# Mutating a nanobody against a Leptospira anti-sigma factor antagonist

The target was an anti-sigma factor antagonist from Leptospira.

Target sequence: MEITSEIKNHSKIIHLIGNLDVHNTHKIESAFMEQIKTGNSRVIVLDLSSVEFISSAGLRIIVAALRICREKDVEFRLAGIKPAVKKVFEIIDMNSMFSIFETLESAIK

Starting nanobody, numbered sequentially along the chain: QLQLVESGGGLVQAGGSMRLSCAASRNIEDYVLGWHRQAPGKQRELVAKILFILPEYADSVKGRFTISRDNTKNTVYLQMNSLKVEDTAVYYCAAQLIGDDELYWGQGTQVTVSS

Computed backbone of the complex, before any changes:
């Protein structure tokens, strides 16, 4: 599993490549949280277009990122959620918790 | 099957406080937990929900109600402060396993706020 980041159109884009199972989540958690906590971008986009599975542990770090972004008044966007993982985000009106974009392109202004 | 049992309801004067508890029959770590309420003649409405440590509240209760969870006790709580007569309702605990669309409900507990 890989994590990379870039700045594009004043947004910080975090690319996750691989599945967010328990093992991979543990491996990348520190690097992921550092990307969320640092920098001056007012918009952070999490690119999930290369993620085909998200465990409860994977969702937990995404929620932690959302909480940090809210505390810092940073907009946190999710992009490219594949059909196989959509159910993870469909929890008791969960779409209201996250800003979800169909494609990475649409999430970058 | 997840079973939910609410407790802590009753009669309270306006301006008072009350804490509801909801005990689950199994580990709740991977569940989204919530409280809903239904006033007489009204539809059931979401009051609060909590995903892991991230709460969300209905606008009508923000700043007055606090949802929390204790995974070691398999329990979710609703602390209700500055209660109003309009808060009178049956309060239901709800749970949904992450990645599943089935919603589990408790039996409800009555909260009555008198003026």
């Amino acid at each position: 599993m890989e994590i990379t980041s870039e700045i594009k159109n004043h947004s910080k884009i975090i690319h996750l490549i691989g599945n967010l199972d328990v093992h991979n989540t543990h491996k990348i958690e520190s690097a992921f949280m550092e990307q969320i906590k640092t920098g001056n971008s007012r918009v952070i986009v999490l690119d999930l277009s290369s993620v085909e599975f998200i465990s409860s542990a994977g969702l937990r770090i995404i929620v932690a990122a959302l909480r940090i972004c809210r505390e810092k008044d940073v907009e946190f966007r999710l992009a490219g959620i594949k059909p196989a993982v959509k159910k993870v985000f469909e929890i008791i009106d969960m779409n209201s918790m996250f800003s979800i974009f169909e494609t990475l392109e649409s999430a970058i202004k | 099957q997840l079973q939910l049992v609410e407790s802590g309801g009753g009669l309270v004067q306006a301006g008072g406080s009350m804490r509801l508890s909801c005990a689950a029959s199994r580990n709740i770590e991977d569940y989204v937990l919530g409280w809903h309420r239904q006033a007489p003649g009204k539809q059931r409405e979401l009051v609060a929900k909590i995903l892991f440590i991230l709460p969300e509240y209905a606008d009508s209760v923000k700043g007055r109600f606090t949802i929390s969870r204790d995974n070691t006790k398999n329990t979710v709580y609703l602390q209700m402060n500055s209660l109003k007569v309009e808060d009178t309702a049956v309060y239901y605990c709800a749970a949904q396993l992450i990645g599943d669309d089935e919603l589990y409900w408790g039996q409800g507990t009555q909260v009555t706020v008198s003026s």

All structures and binding outcomes described here were predicted by computer, not measured.

## Round 1: D101N

The mutation D101N, in the nanobody's CDR3, lowered computed binding. Asp101 had formed a salt bridge with the target's Lys87. Asparagine is similar in shape but neutral, so the lost charge was the likely cause. The variant could not be placed reliably on the target, and the starting design remained the parent sequence, the best so far and the basis for the next mutation.

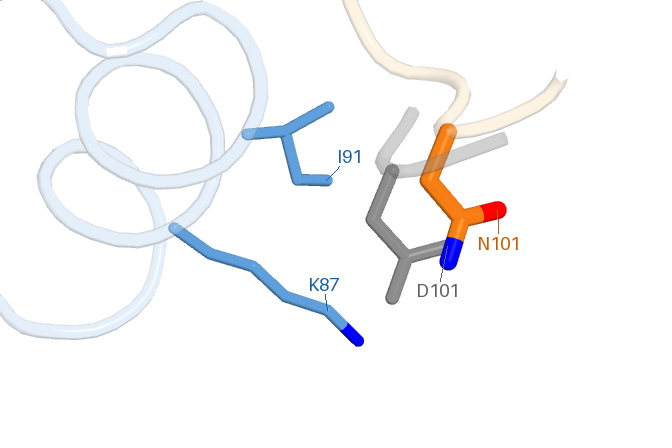
D101N beside target Lys87 and Ile91, with the old side chain gray, the new one orange and target residues blue. Only one of the repeated predictions is pictured each time, with dashes for its possible hydrogen bonds; the discussion ignores those that don't recur across predictions.

## Round 2: E29A and F52R

Together, E29A in CDR1 and F52R in CDR2 sent computed binding sharply down. Glu29 had paired with target Arg60, while Phe52 had rested against target Leu59, Arg60 and Val63. The new contacts were uncertain, but removing an acid and adding a positive charge near Arg60 could both have been unfavorable. Their effects could not be separated, and both were discarded.

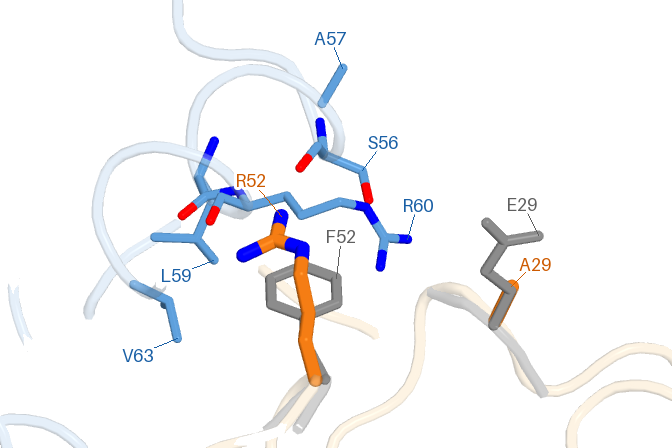
E29A and F52R laid onto the earlier design's pose, near target Leu59, Arg60 and Val63.

## Round 3: D30R

Computed binding went down with D30R. Asp30, in CDR1, had lain against target Ser56 and hydrogen-bonded to it. Arginine probably could not reproduce that short-range contact, and may have been repelled by target Arg60. No dependable pose emerged to check this, and aspartate was kept.

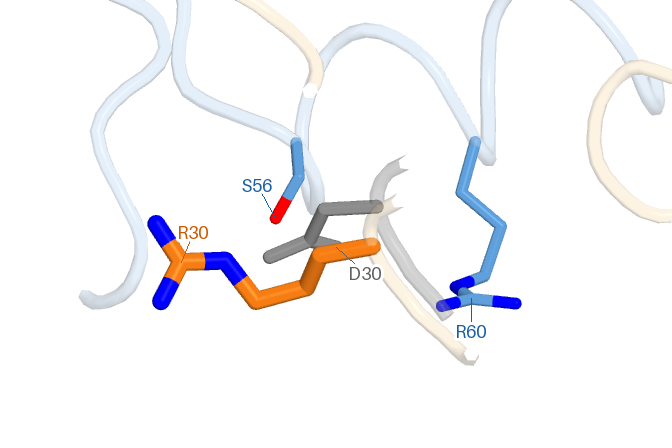
D30R with target Ser56 and Arg60.

## Round 4: L54D

L54D, in CDR2, reduced computed binding and was dropped. Leu54 had nestled against target Val63, Leu66 and Met97. Although the variant's placement was unresolved, a plausible explanation is that aspartate would have to shed water on this hydrophobic patch and get little in return.

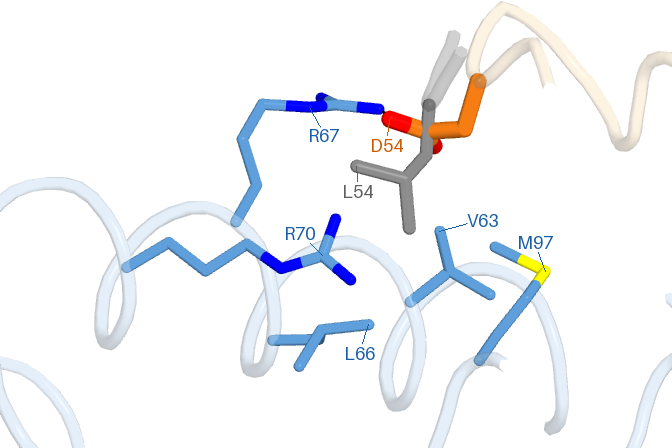
L54D among target Val63, Leu66, Arg67, Arg70 and Met97.

## Round 5: D30G

With D30G, computed binding fell steeply, so the parent sequence stood. Glycine has no side chain to take over the hydrogen bond to target Ser56, and it may also have loosened CDR1. The modelled complex was too uncertain to distinguish these effects.

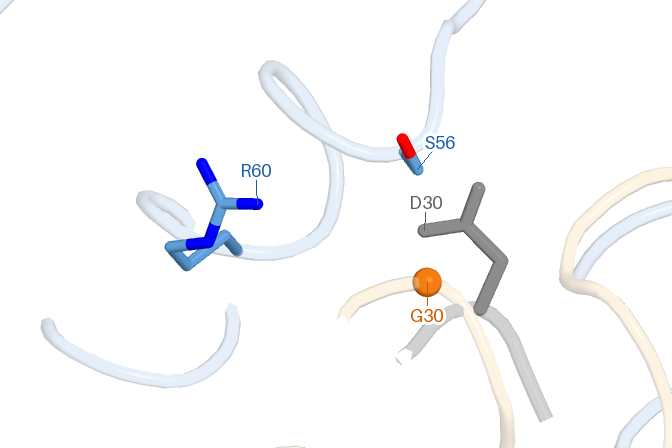
D30G near target Ser56 and Arg60.

## Round 6: L51I

The CDR2 mutation L51I caused a large drop in computed binding and was not kept. Leu51 had fitted among target Leu59, Val63, Met94 and Met97. Isoleucine is also hydrophobic but branches closer to the backbone, which suggests that shape mattered here. Its own contacts could not be established.

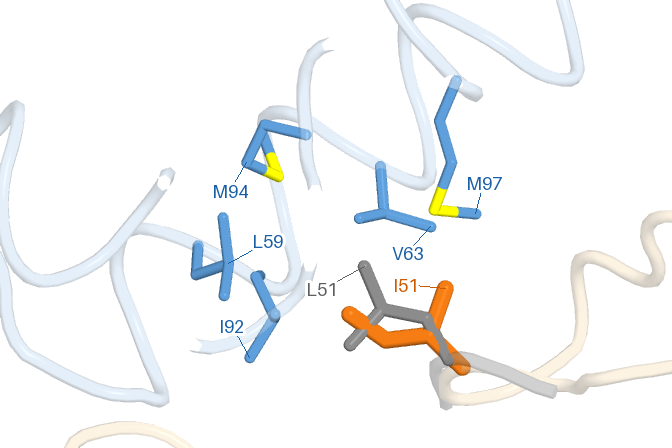
L51I among target Leu59, Val63, Ile92, Met94 and Met97.

## Round 7: K49H and F52N

Combining K49H with F52N, both in CDR2, drove computed binding far down. Lys49 had hydrogen-bonded to the backbone of target Ile92 and Asp93 and touched Met97. Histidine may have been too short to do the same, while asparagine lacked the broad nonpolar face of Phe52. The pair gave no trustworthy pose and was set aside, with neither mutation's share known.

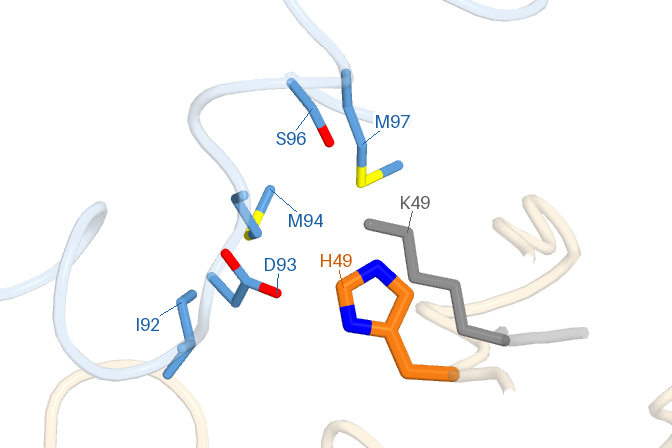
K49H with target Ile92, Asp93, Met94 and Met97.

## Round 8: F52W

F52W lowered computed binding greatly, and phenylalanine stayed. Tryptophan is also aromatic, but its larger ring system may not have fitted where Phe52 met target Leu59, Arg60 and Val63. The prediction did not settle on a clear arrangement.

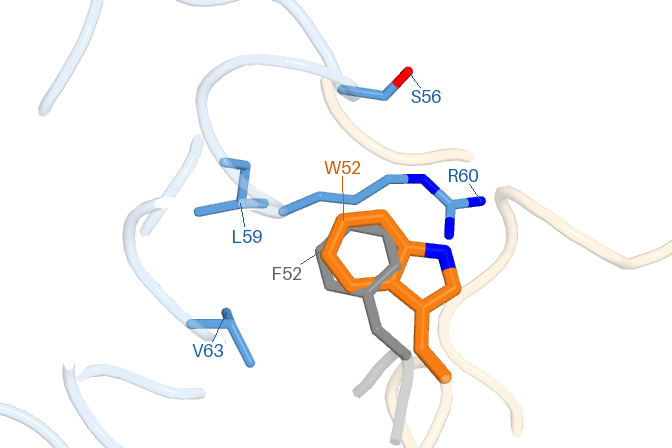
F52W beside target Ser56, Leu59, Arg60 and Val63.

## Round 9: F52E

Computed binding plunged with F52E, leaving the parent sequence unchanged. Glutamate could in principle pair with target Arg60, but there was no reliable pose to support that. Any attraction apparently failed to replace the phenyl ring's contact with target Leu59 and Val63.

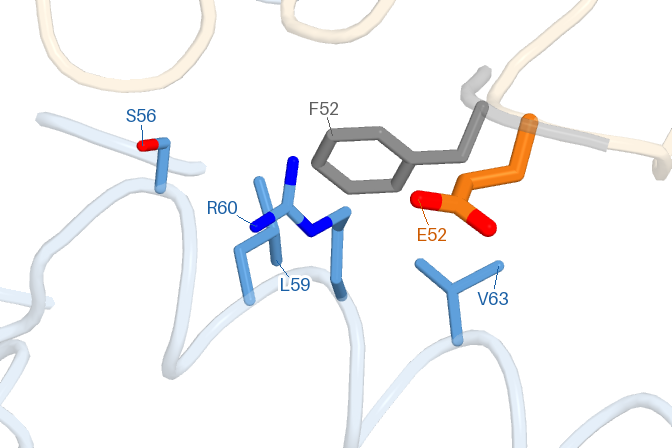
F52E near target Ser56, Leu59, Arg60 and Val63.

## Round 10: E56K

The CDR2 mutation E56K raised computed binding greatly, and the variant became the parent sequence. Glu56 had formed a salt bridge with target Arg70 and touched Met97. Lys56 instead made a salt bridge with target Asp93, hydrogen-bonded to its backbone, and lay against Met94 and Met97. Lysine seems suited to this spot because its hydrocarbon stem can cover methionines while its charged tip reaches the acid.

Other nanobody residues adjusted too. Lys49 gained its own salt bridge with target Asp93, and both Lys49 and Leu54 picked up contact with target Met94. Meanwhile, Lys49 and Leu51 lost touch with target Met97, and Asp101 lost its bridge to target Lys87. The gains around Asp93 and Met94 presumably outweighed these losses.

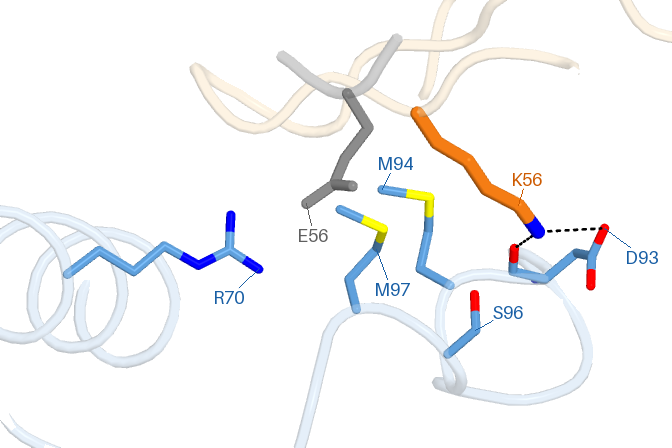
E56K with target Arg70, Asp93, Met94 and Met97.

## Round 11: L54N

Added to the new parent sequence, L54N brought computed binding down sharply and was discarded. Leu54 had been contacting target Leu66, Met94, Met97 and Phe98. Where asparagine would sit was unclear, but like aspartate earlier, it was probably too polar for this patch.

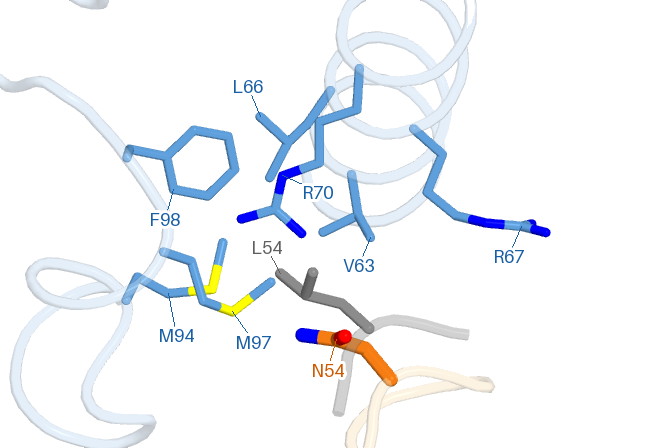
L54N among target Val63, Leu66, Met94, Met97 and Phe98.

## Round 12: D30L

D30L produced a steep fall in computed binding, with no well-defined complex. In the parent sequence, Asp30 both hydrogen-bonded to target Ser56 and formed a salt bridge with Arg60, and leucine can do neither. Together with the arginine and glycine results, this pointed to a preference for the small acid, which was retained.

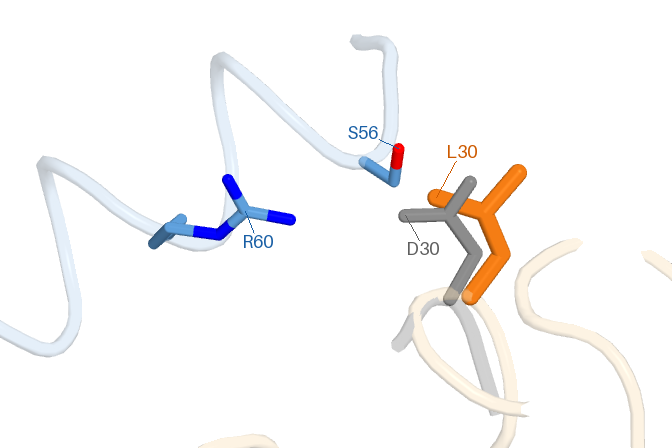
D30L beside target Ser56 and Arg60.

## Round 13: L54Y

With L54Y, computed binding went far down, and leucine was kept. Tyr54 still met target Met94 and Met97, touched Val63 and hydrogen-bonded to Arg67, but no longer reached Leu66 or Phe98.

The nanobody also shifted. Its Ile98 gained contact with target Val88, whereas its Lys49 lost the hydrogen bond to the target's Ile92 backbone, the bridge to Asp93 and contact with Met94. Accommodating the larger ring apparently cost more than the new contacts returned.

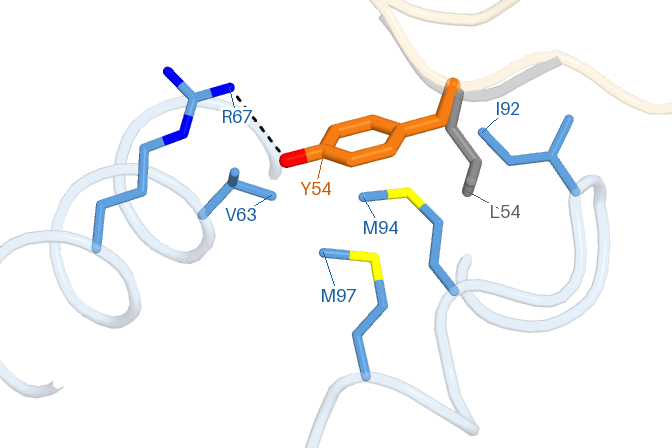
L54Y with the old binder laid onto the new pose, near target Val63, Arg67, Met94 and Met97.

## Round 14: I53Y

I53Y, in CDR2, cut computed binding heavily and was not carried forward. Ile53 had leaned on target Arg67 and hydrogen-bonded to it through the nanobody backbone. Tyr53 kept the contact but not the bond. Nanobody Leu54 also parted from target Phe98, and Lys56 from target Met97, suggesting that the bulkier residue disturbed the seating of the loop.

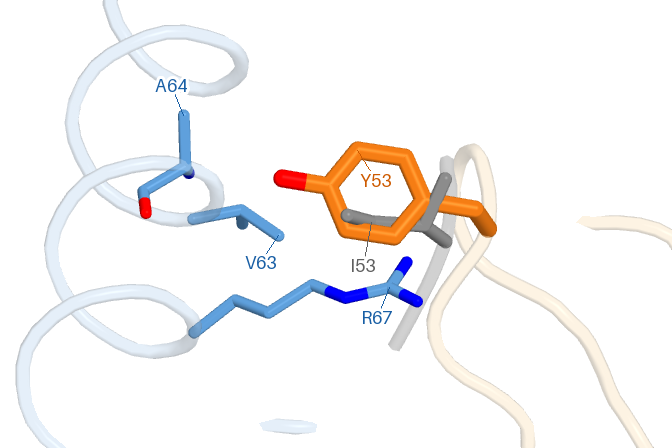
I53Y with target Val63, Ala64 and Arg67.

## Round 15: F52D

Computed binding dropped sharply with F52D, which was rejected. The variant's contacts were unresolved, but a short, charged aspartate was unlikely to cover target Leu59 and Val63 as Phe52 had. Taken together, the variants at this position suggested a need for both nonpolar character and a particular size.

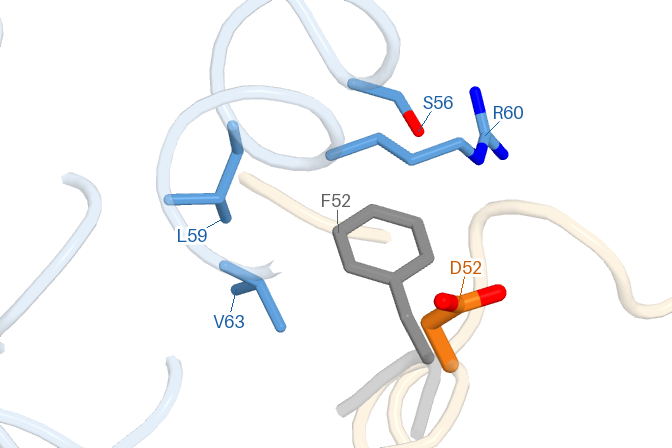
F52D laid onto the earlier design's pose, beside target Ser56, Leu59, Arg60 and Val63.

## Round 16: D100E and D101E

When D100E and D101E were made together in CDR3, computed binding went up, and both entered the parent sequence. Each aspartate had only grazed target Ile91. Glu100 remained peripheral, but Glu101 now rested against that isoleucine. Glutamate's extra methylene may have added reach and nonpolar contact while preserving the charge, although neither mutation was tested alone.

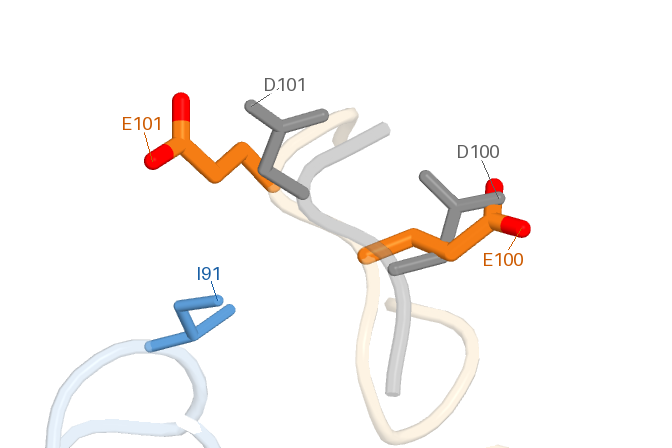
D100E and D101E near target Ile91.

## Round 17: E102R

E102R left computed binding essentially unchanged and was not adopted. Neither glutamate nor arginine at this CDR3 position made lasting contact with the target, which probably explains why the charge reversal was tolerated.

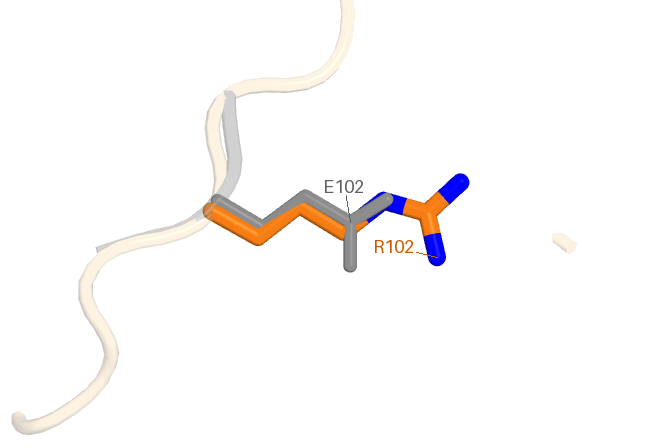
E102R, with no target residue close enough to be drawn.

## The final design

The best design carried E56K, D100E and D101E. Its computed binding was far above that of the starting nanobody, and its interface was predicted with moderate confidence.

Final sequence: QLQLVESGGGLVQAGGSMRLSCAASRNIEDYVLGWHRQAPGKQRELVAKILFILPKYADSVKGRFTISRDNTKNTVYLQMNSLKVEDTAVYYCAAQLIGEEELYWGQGTQVTVSS

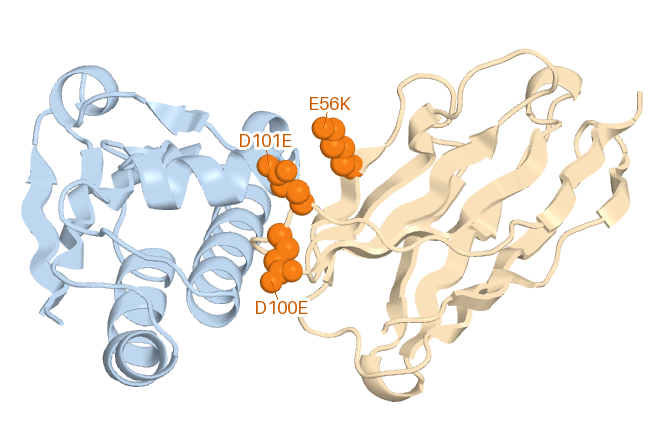
The final complex, with the target pale blue, the nanobody pale orange and the side chains changed by E56K, D100E and D101E as orange spheres.

## What this target wants from a binder

The predictions favored a closely fitted hydrophobic CDR2. Nanobody Leu51, Phe52 and Leu54 covered a largely helical surface including target Leu59, Val63, Leu66, Met94 and Met97, while Ile53 lay against target Arg67.

Around this core, they favored charges matched to their local partners: nanobody Glu29 and Asp30 near target Arg60, and Lys49 and Lys56 near target Asp93. Nanobody Val32, Gln96 and Ile98 also contacted the target but were never varied. In CDR3, glutamates at 100 and 101 were preferred as a pair over aspartates.

The changes to avoid, by these predictions, were polar or charged residues at 52 and 54, larger aromatics at 52, 53 and 54, isoleucine at 51, and replacement of Asp30. Neutralizing position 101 was also unfavorable, at least in the starting design.